# Minibinder design against a Nitrospira fervidolysin-like prodomain protein

The target was a fervidolysin-like N-terminal prodomain domain-containing protein from Nitrospira sp., and the sequence used may represent a single domain of it. The site combined residues from several strands with neighbouring loops and stretches near both ends of the chain.

Target sequence: MTTPHAFDPSKKSLPPRFAPNEVLVKFKDRVSPERIAAILKDNRTDVITELRRERLYHVRILDDRSVESAITRLISYREVEYAEPNYLYETQK

Starting minibinder, 66 residues: QEYRTIHFDTPPGYDKDVYVRFKDGKLYIEVYDKDGGYNEYIYDEYPEDDDELIELVEEILEEEAQ

In silico complex, binder last:
Amino acid sequence: MTTPHAFDPSKKSLPPRFAPNEVLVKFKDRVSPERIAAILKDNRTDVITELRRERLYHVRILDDRSVESAITRLISYREVEYAEPNYLYETQK
Amino acid sequence: QEYRTIHFDTPPGYDKDVYVRFKDGKLYIEVYDKDGGYNEYIYDEYPEDDDELIELVEEILEEEAQ
Repeated sequence: MTTPHAFDPSKKSLPPRFAPNEVLVKFKDRVSPERIAAILKDNRTDVITELRRERLYHVRILDDRSVESAITRLISYREVEYAEPNYLYETQK
Repeated sequence: QEYRTIHFDTPPGYDKDVYVRFKDGKLYIEVYDKDGGYNEYIYDEYPEDDDELIELVEEILEEEAQ
């Protein structure tokens, strides 16, 4: 009996690269747009894109903090569901 | 340790941003055009590896660039 083909984790390569001044942050669904704007302003970030379907914000860090430091502060808010670096892949030519 | 979103920032030859999201066993590929255009592609399984994901994104971009 052969096992079904499963996703092969030995072939998966997670990108080690991320944009050094950008974060993706998701707010909980019941957080008002005004409160979201206030939190982002308080954290010195500027919105690059509001991603559709998940209320997920792609933001630029406006000061010289690291992505890790900015994420640590953002996730301290009860209104934030999660935050992560903007992980970058490139197409292969 | 699993990331939720990958971004293809303005792939060479295209005026688009592509966000790939992994959620609940589904793959969402969201394509944002610089002029405000938006297309979404949804797949019921993840690609087997990074090369398959990249090839899928390239195919979508080629098809949209017609």

All structures and statements about binding here came from computation, and none from experiment. Each trial made one mutation in the best design so far, called the parent, and was judged against it.

Trial 1. Binder Thr5 to Ser made predicted binding much weaker. In the binder's first strand, threonine had rested against target Leu24 and hydrogen-bonded to target Glu84 through both backbone and side chain. Serine kept only the side-chain bond. Farther along, binder Asp9 gained backbone hydrogen bonds to target Tyr89 and Thr91, while binder Phe8 and Pro11 lost their packing against target Glu90 and Thr91, respectively. Threonine's extra methyl group probably supplied both nonpolar contact and a shape suited to a strand.

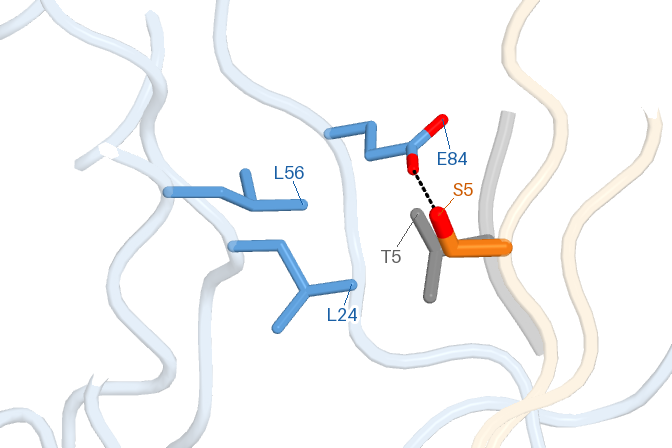
Binder Thr5 to Ser near target Leu24, Leu56 and Glu84, with the old side chain gray, the new one orange and target residues blue. Here and below, any dashes link polar atoms that lie close in one sampled model; the discussion ignores those that don't recur across predictions.

Trial 2. Binder Tyr19 to Gln had a large negative predicted effect. From the second strand, tyrosine had lain against target Leu51 and His58 and formed a hydrogen bond with the histidine. The variant could not be placed reliably on the target. Glutamine can form hydrogen bonds too, so the missing aromatic surface was the likelier cause.

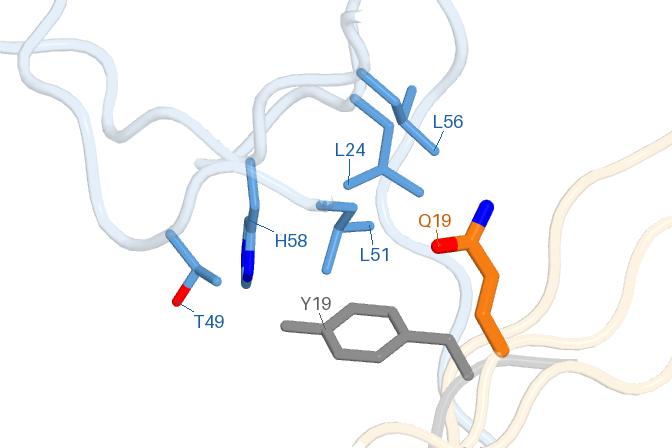
Binder Tyr19 to Gln, with target Thr49, Leu51 and His58.

Trial 3. With binder Asp50 to Gln, predicted binding was stronger, and the variant became the parent. Aspartate, in the binder's helix, had both packed against target Tyr89 and hydrogen-bonded to it. Glutamine retained only the packing. Removing a negative charge from the interface may have helped, but the contacts alone did not explain the gain.

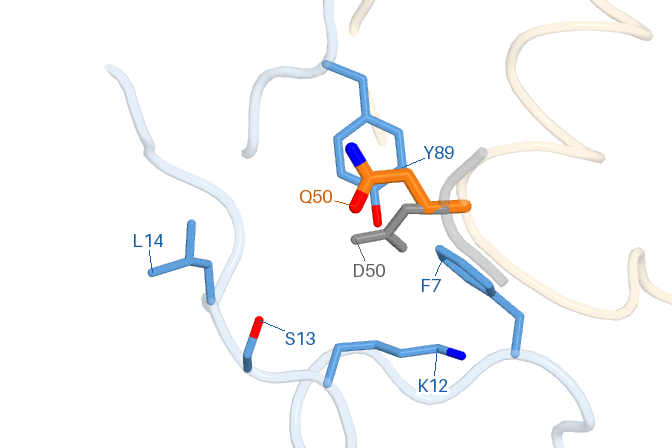
Binder Asp50 to Gln beside target Phe7, Lys12, Ser13 and Tyr89.

Trial 4. Binder Arg21 to Asn left predicted binding about the same and was not kept. The second-strand arginine had formed a salt bridge with target Glu54, whereas the shorter asparagine only grazed target Arg53 and Leu56. Meanwhile, target Arg53 gained packing from binder Tyr28 and a salt bridge with binder Glu30, so one charge pair may have compensated for another.

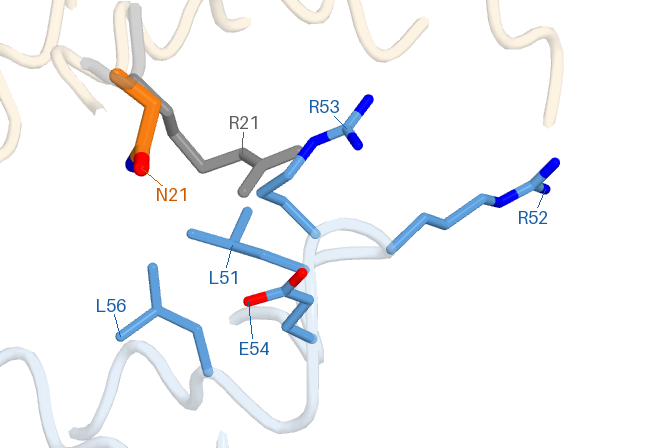
Binder Arg21 to Asn, shown with target Arg53, Glu54 and Leu56.

Trial 5. Binder Tyr19 to Gln, now made in the parent carrying Gln50, was again expected to give a much weaker binder. The ring that had covered target Leu51 and His58 was gone, and no dependable binding arrangement emerged. The mutation in the helix had evidently not made up for this loss in the second strand.

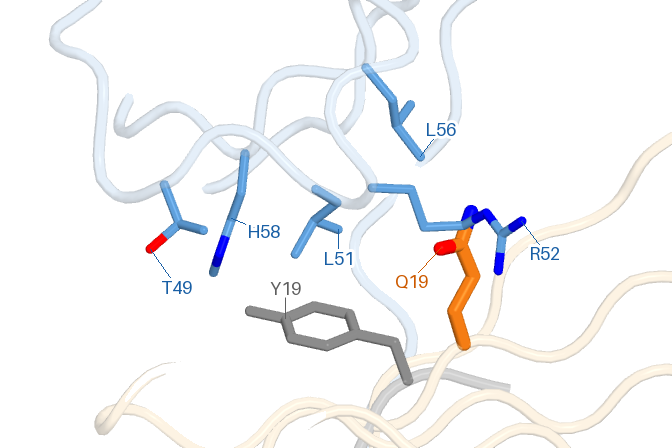
Binder Tyr19 to Gln among target Thr49, Leu51, Leu56 and His58.

Trial 6. For binder Phe22 to Ser, the predicted effect was strongly negative. This second-strand ring had packed against target Phe7. Serine instead touched target Pro9 and hydrogen-bonded to target Asp8 and Ser10. Packing was also lost between binder Tyr3 and target Pro9, and between binder Lys23 and target Glu54. The new polar contacts, which must compete with water, apparently could not replace an aromatic pairing.

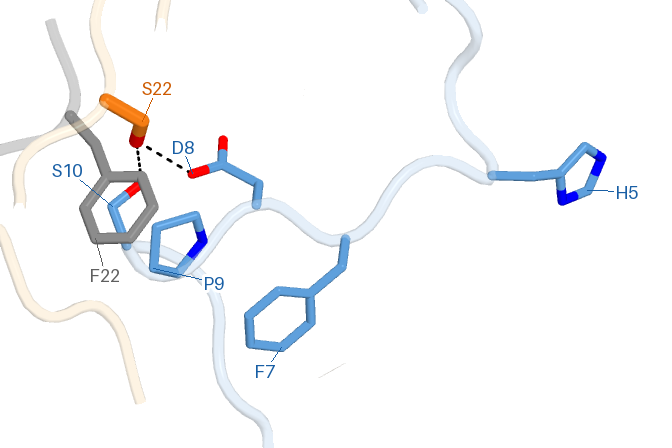
Binder Phe22 to Ser alongside target Phe7, Asp8, Pro9 and Ser10.

Trial 7. Binder His7 to Phe gave far weaker predicted binding. Histidine had sat where the first strand paired, backbone to backbone, with target Tyr87 and Tyr89. It had also packed against target Asn86 and Leu88 and hydrogen-bonded to Asn86. The variant's position on the target was uncertain. Phenylalanine preserved a ring but lacked the polar nitrogens, which suggested that aromatic character alone was insufficient.

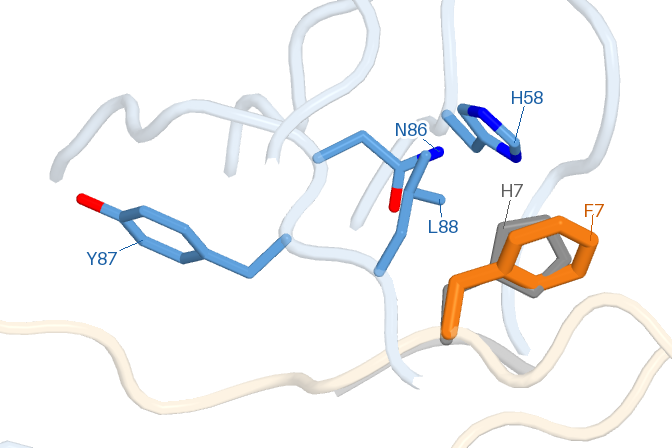
Binder His7 to Phe near target Asn86, Tyr87 and Leu88.

Trial 8. Binder His7 to Ile also had a large negative predicted effect, with no reliable model of the complex. Isoleucine generally suits strands, but its branched hydrocarbon side chain could not reproduce the hydrogen bond to target Asn86. Together, the two replacements pointed to a need for histidine's polarity, its compact flat shape, or both.

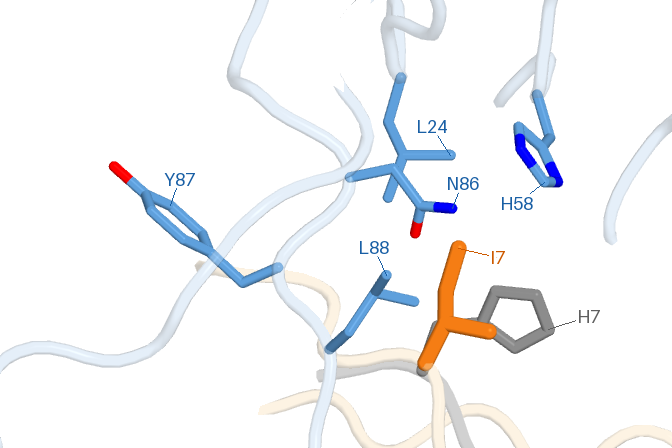
Binder His7 to Ile, overlaid on the parent's pose, with target Asn86, Tyr87 and Leu88.

Trial 9. Binder Tyr3 to Trp was expected to produce a weaker binder. In the loop preceding the first strand, both rings contacted target Pro9, Pro16 and Tyr87, and tryptophan added a hydrogen bond to the Pro9 backbone. Elsewhere, binder Lys23 lost its packing against target Glu54. The local contacts did not account for the decline.

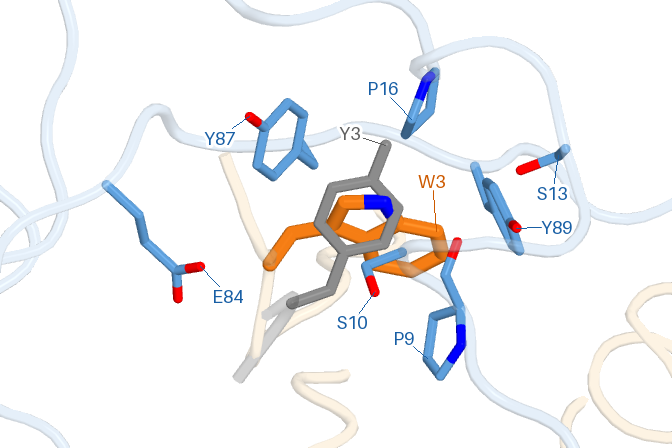
Binder Tyr3 to Trp, with target Pro9, Pro16 and Tyr87.

Trial 10. After binder Phe8 to Leu, predicted binding was much weaker. The first-strand phenylalanine had stretched along target Tyr89, Glu90 and Thr91, and the variant had no trustworthy placement. Since leucine is also hydrophobic, this stretch of the target seemed to need the reach and flat face of the ring.

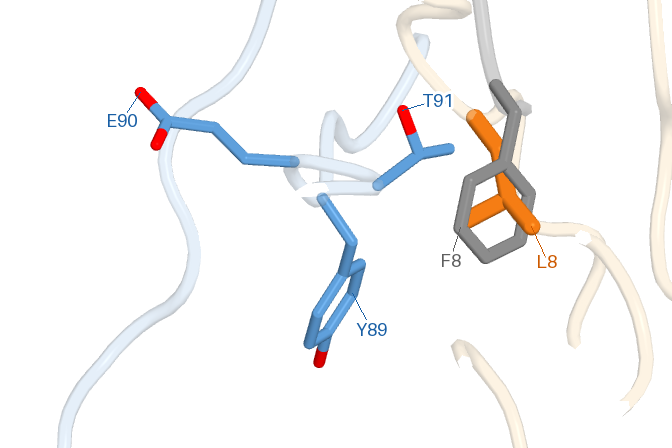
Binder Phe8 to Leu beside target Tyr89, Glu90 and Thr91.

Trial 11. The mutation of binder Arg4 to Phe had a strongly negative predicted effect. Just ahead of the first strand, arginine had leaned on target Tyr82 while its backbone hydrogen-bonded to target Glu84. A phenyl ring could in principle stack on a tyrosine, yet no well-defined complex was obtained, leaving the new contacts unknown.

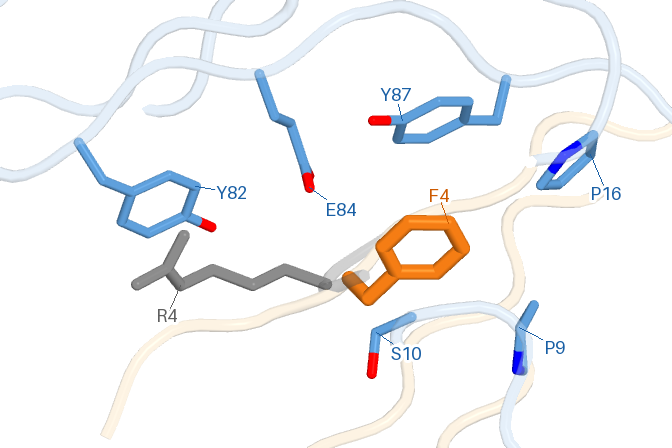
Binder Arg4 to Phe near target Tyr82, Glu84 and Tyr87.

Trial 12. Binder Arg4 to Ile likewise made predicted binding far weaker. The model was too uncertain to show whether the contacts with target Tyr82 and Glu84 survived. Both replacements at this position were nonpolar, so arginine's flexible length, or its positive charge near the acidic Glu84, may have mattered.

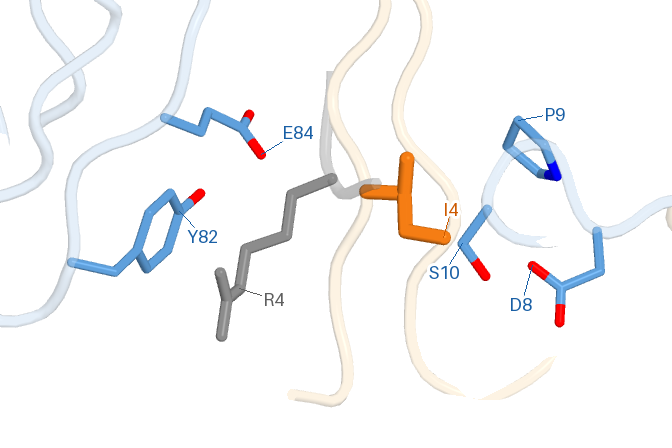
Binder Arg4 to Ile, shown with target Tyr82 and Glu84.

Trial 13. Binder Tyr32 to Phe had a roughly neutral predicted effect, and the parent was retained. In the third strand, tyrosine had touched target Leu51 and hydrogen-bonded to the backbone of target Arg52. Phenylalanine met target Thr49 instead, while binder Glu30 took over both former contacts, which may have covered for the missing hydroxyl. Binder Gln50 also gained a hydrogen bond to target Lys12, and binder Lys23 stopped packing against target Glu54.

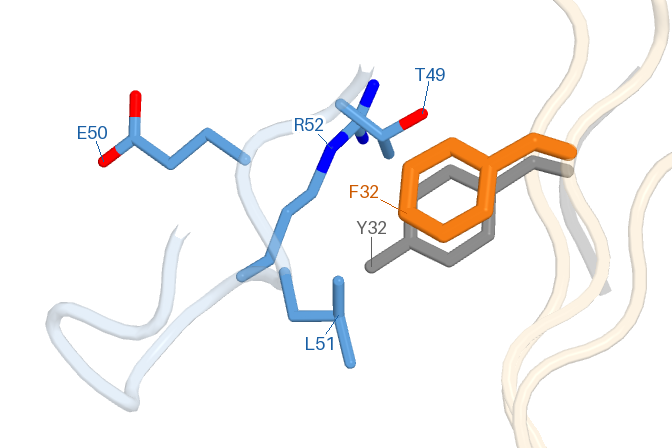
Binder Tyr32 to Phe alongside target Thr49, Leu51 and Arg52.

Trial 14. With binder Glu2 to Asp, the design was expected to be a weaker binder. Both acidic residues, in the N-terminal loop, only brushed target Glu84. Binder Pro12 and Tyr28 gained contacts with target Lys93 and Arg53, respectively, but binder Arg21 also came close to that arginine. Repulsion between the positive charges may have contributed, though its link to the mutation was unclear.

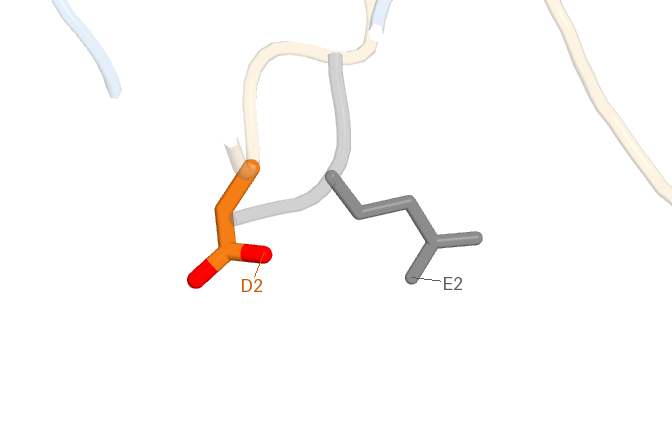
Binder Glu2 to Asp, with no target residue near enough to be drawn.

Trial 15. Binder Pro11 to Leu led to much weaker predicted binding. In the loop after the first strand, either residue rested against target Thr91, so the contacts offered no explanation. Proline restricts the backbone, and one possibility was that it had held the loop in a useful shape.

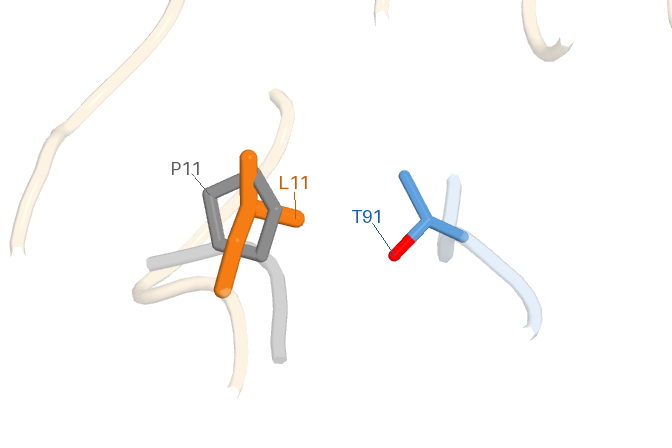
Binder Pro11 to Leu next to target Thr91.

Trial 16. For binder Gln50 to Gly, the predicted effect was positive, and the mutation was carried forward. At the start of the helix, glycine gave up the packing against target Tyr89 and made a backbone hydrogen bond to target Ser13. The binder's N-terminus also engaged further: Gln1 hydrogen-bonded to target Tyr87, Glu2 touched target Ala6, and Tyr3 paired its backbone with that of target Phe7. Binder Thr5 lost its side-chain bond to target Glu84, and binder Lys23 its packing against target Glu54. Removing the side chain may have let the target's N-terminal segment settle closer.

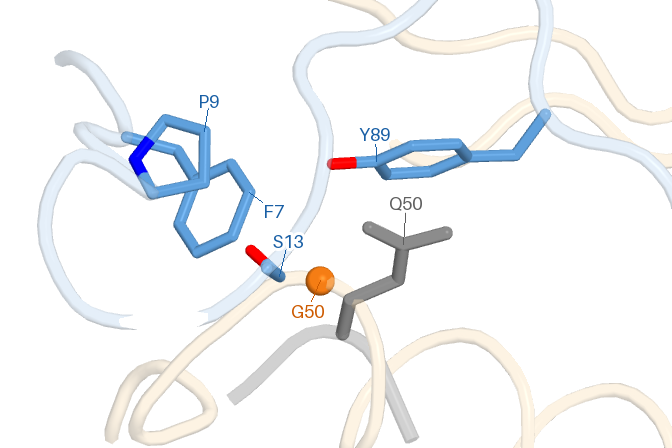
Binder Gln50 to Gly among target Phe7, Pro9, Ser13 and Tyr89.

Trial 17. Binder Tyr19 to Phe left predicted binding essentially unchanged and was not adopted. Phenylalanine stayed against target Leu51 and His58, but lost tyrosine's packing against target Thr49 and its hydrogen bonds to Thr49 and His58. Binder Arg4 and Thr5 lost their backbone bonds to target Glu84, while salt bridges formed from Arg4 to Glu84 and from binder Glu48 to target Lys12. Set beside the glutamine results, this suggested that the ring mattered more than its hydroxyl.

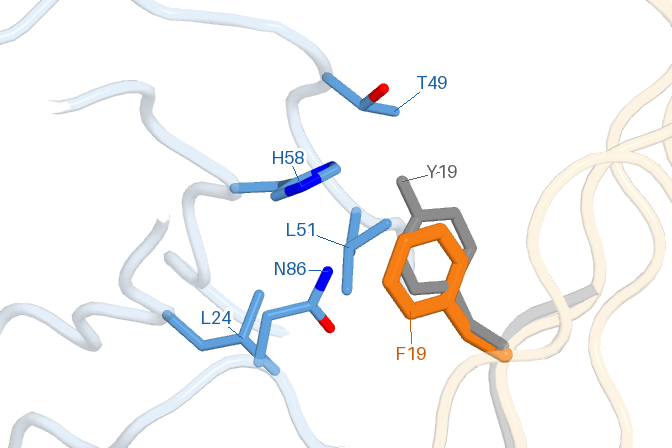
Binder Tyr19 to Phe, with target Thr49, Leu51 and His58.

Trial 18. Binder Tyr3 to Arg made predicted binding weaker. Arginine still touched target Tyr87, but lost the packing against target Pro9 and Pro16 and the backbone pairing with target Phe7. Binder Gln1, Glu2 and Ile6 also lost their contacts with target Tyr87, Ala6 and Phe7, respectively. With tryptophan disfavored as well, this spot appeared to suit a ring of tyrosine's size.

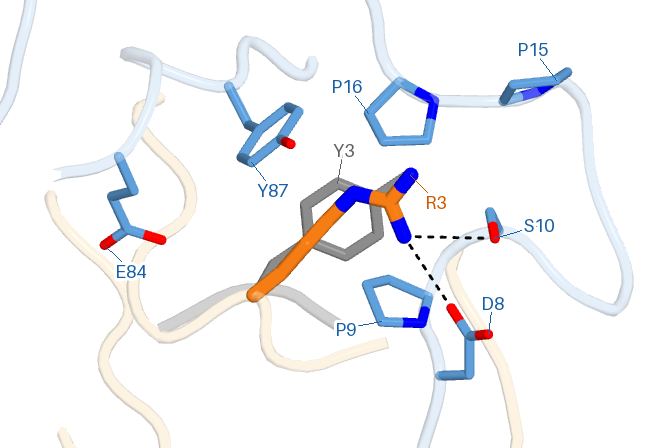
Binder Tyr3 to Arg near target Pro9, Pro16 and Tyr87.

The best design overall came from trial 16 and was expected to be a stronger binder than the starting design, with a confidently modelled interface. Its only net mutation was Asp50 to Gly, reached by way of glutamine.

Final sequence: QEYRTIHFDTPPGYDKDVYVRFKDGKLYIEVYDKDGGYNEYIYDEYPEDGDELIELVEEILEEEAQ

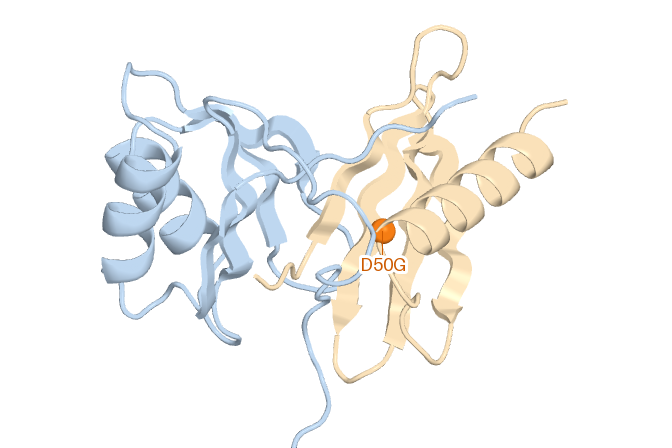
The whole final complex, with the target pale blue, the binder pale orange and the Asp50 to Gly position marked by orange spheres.

The predictions favored a binder whose first strand paired with the backbone of target Tyr87 and Tyr89, with particular side chains in and around that strand. These were binder Arg4 beside target Tyr82, Thr5 against target Leu24, a hydrogen-bonding His7 at target Asn86, an aromatic Phe8 along target Tyr89 to Thr91, and Pro11 in the following loop. They also favored rings at binder position 19, against target Leu51 and His58, and at position 22, against target Phe7, with tyrosine at position 3 meeting target Pro9 and Pro16. At binder position 50, both uncharged residues tried were preferred to aspartate, glycine most of all.

The hydroxyls of binder Tyr19 and Tyr32 and the salt bridge from binder Arg21 each appeared dispensable, although other contacts formed in every case. The predictions argued against swapping the rings at binder positions 3, 8, 19 and 22 for nonaromatic side chains, placing nonpolar residues at positions 4 or 7, enlarging Tyr3, shortening Glu2 or Thr5, and replacing Pro11 with leucine.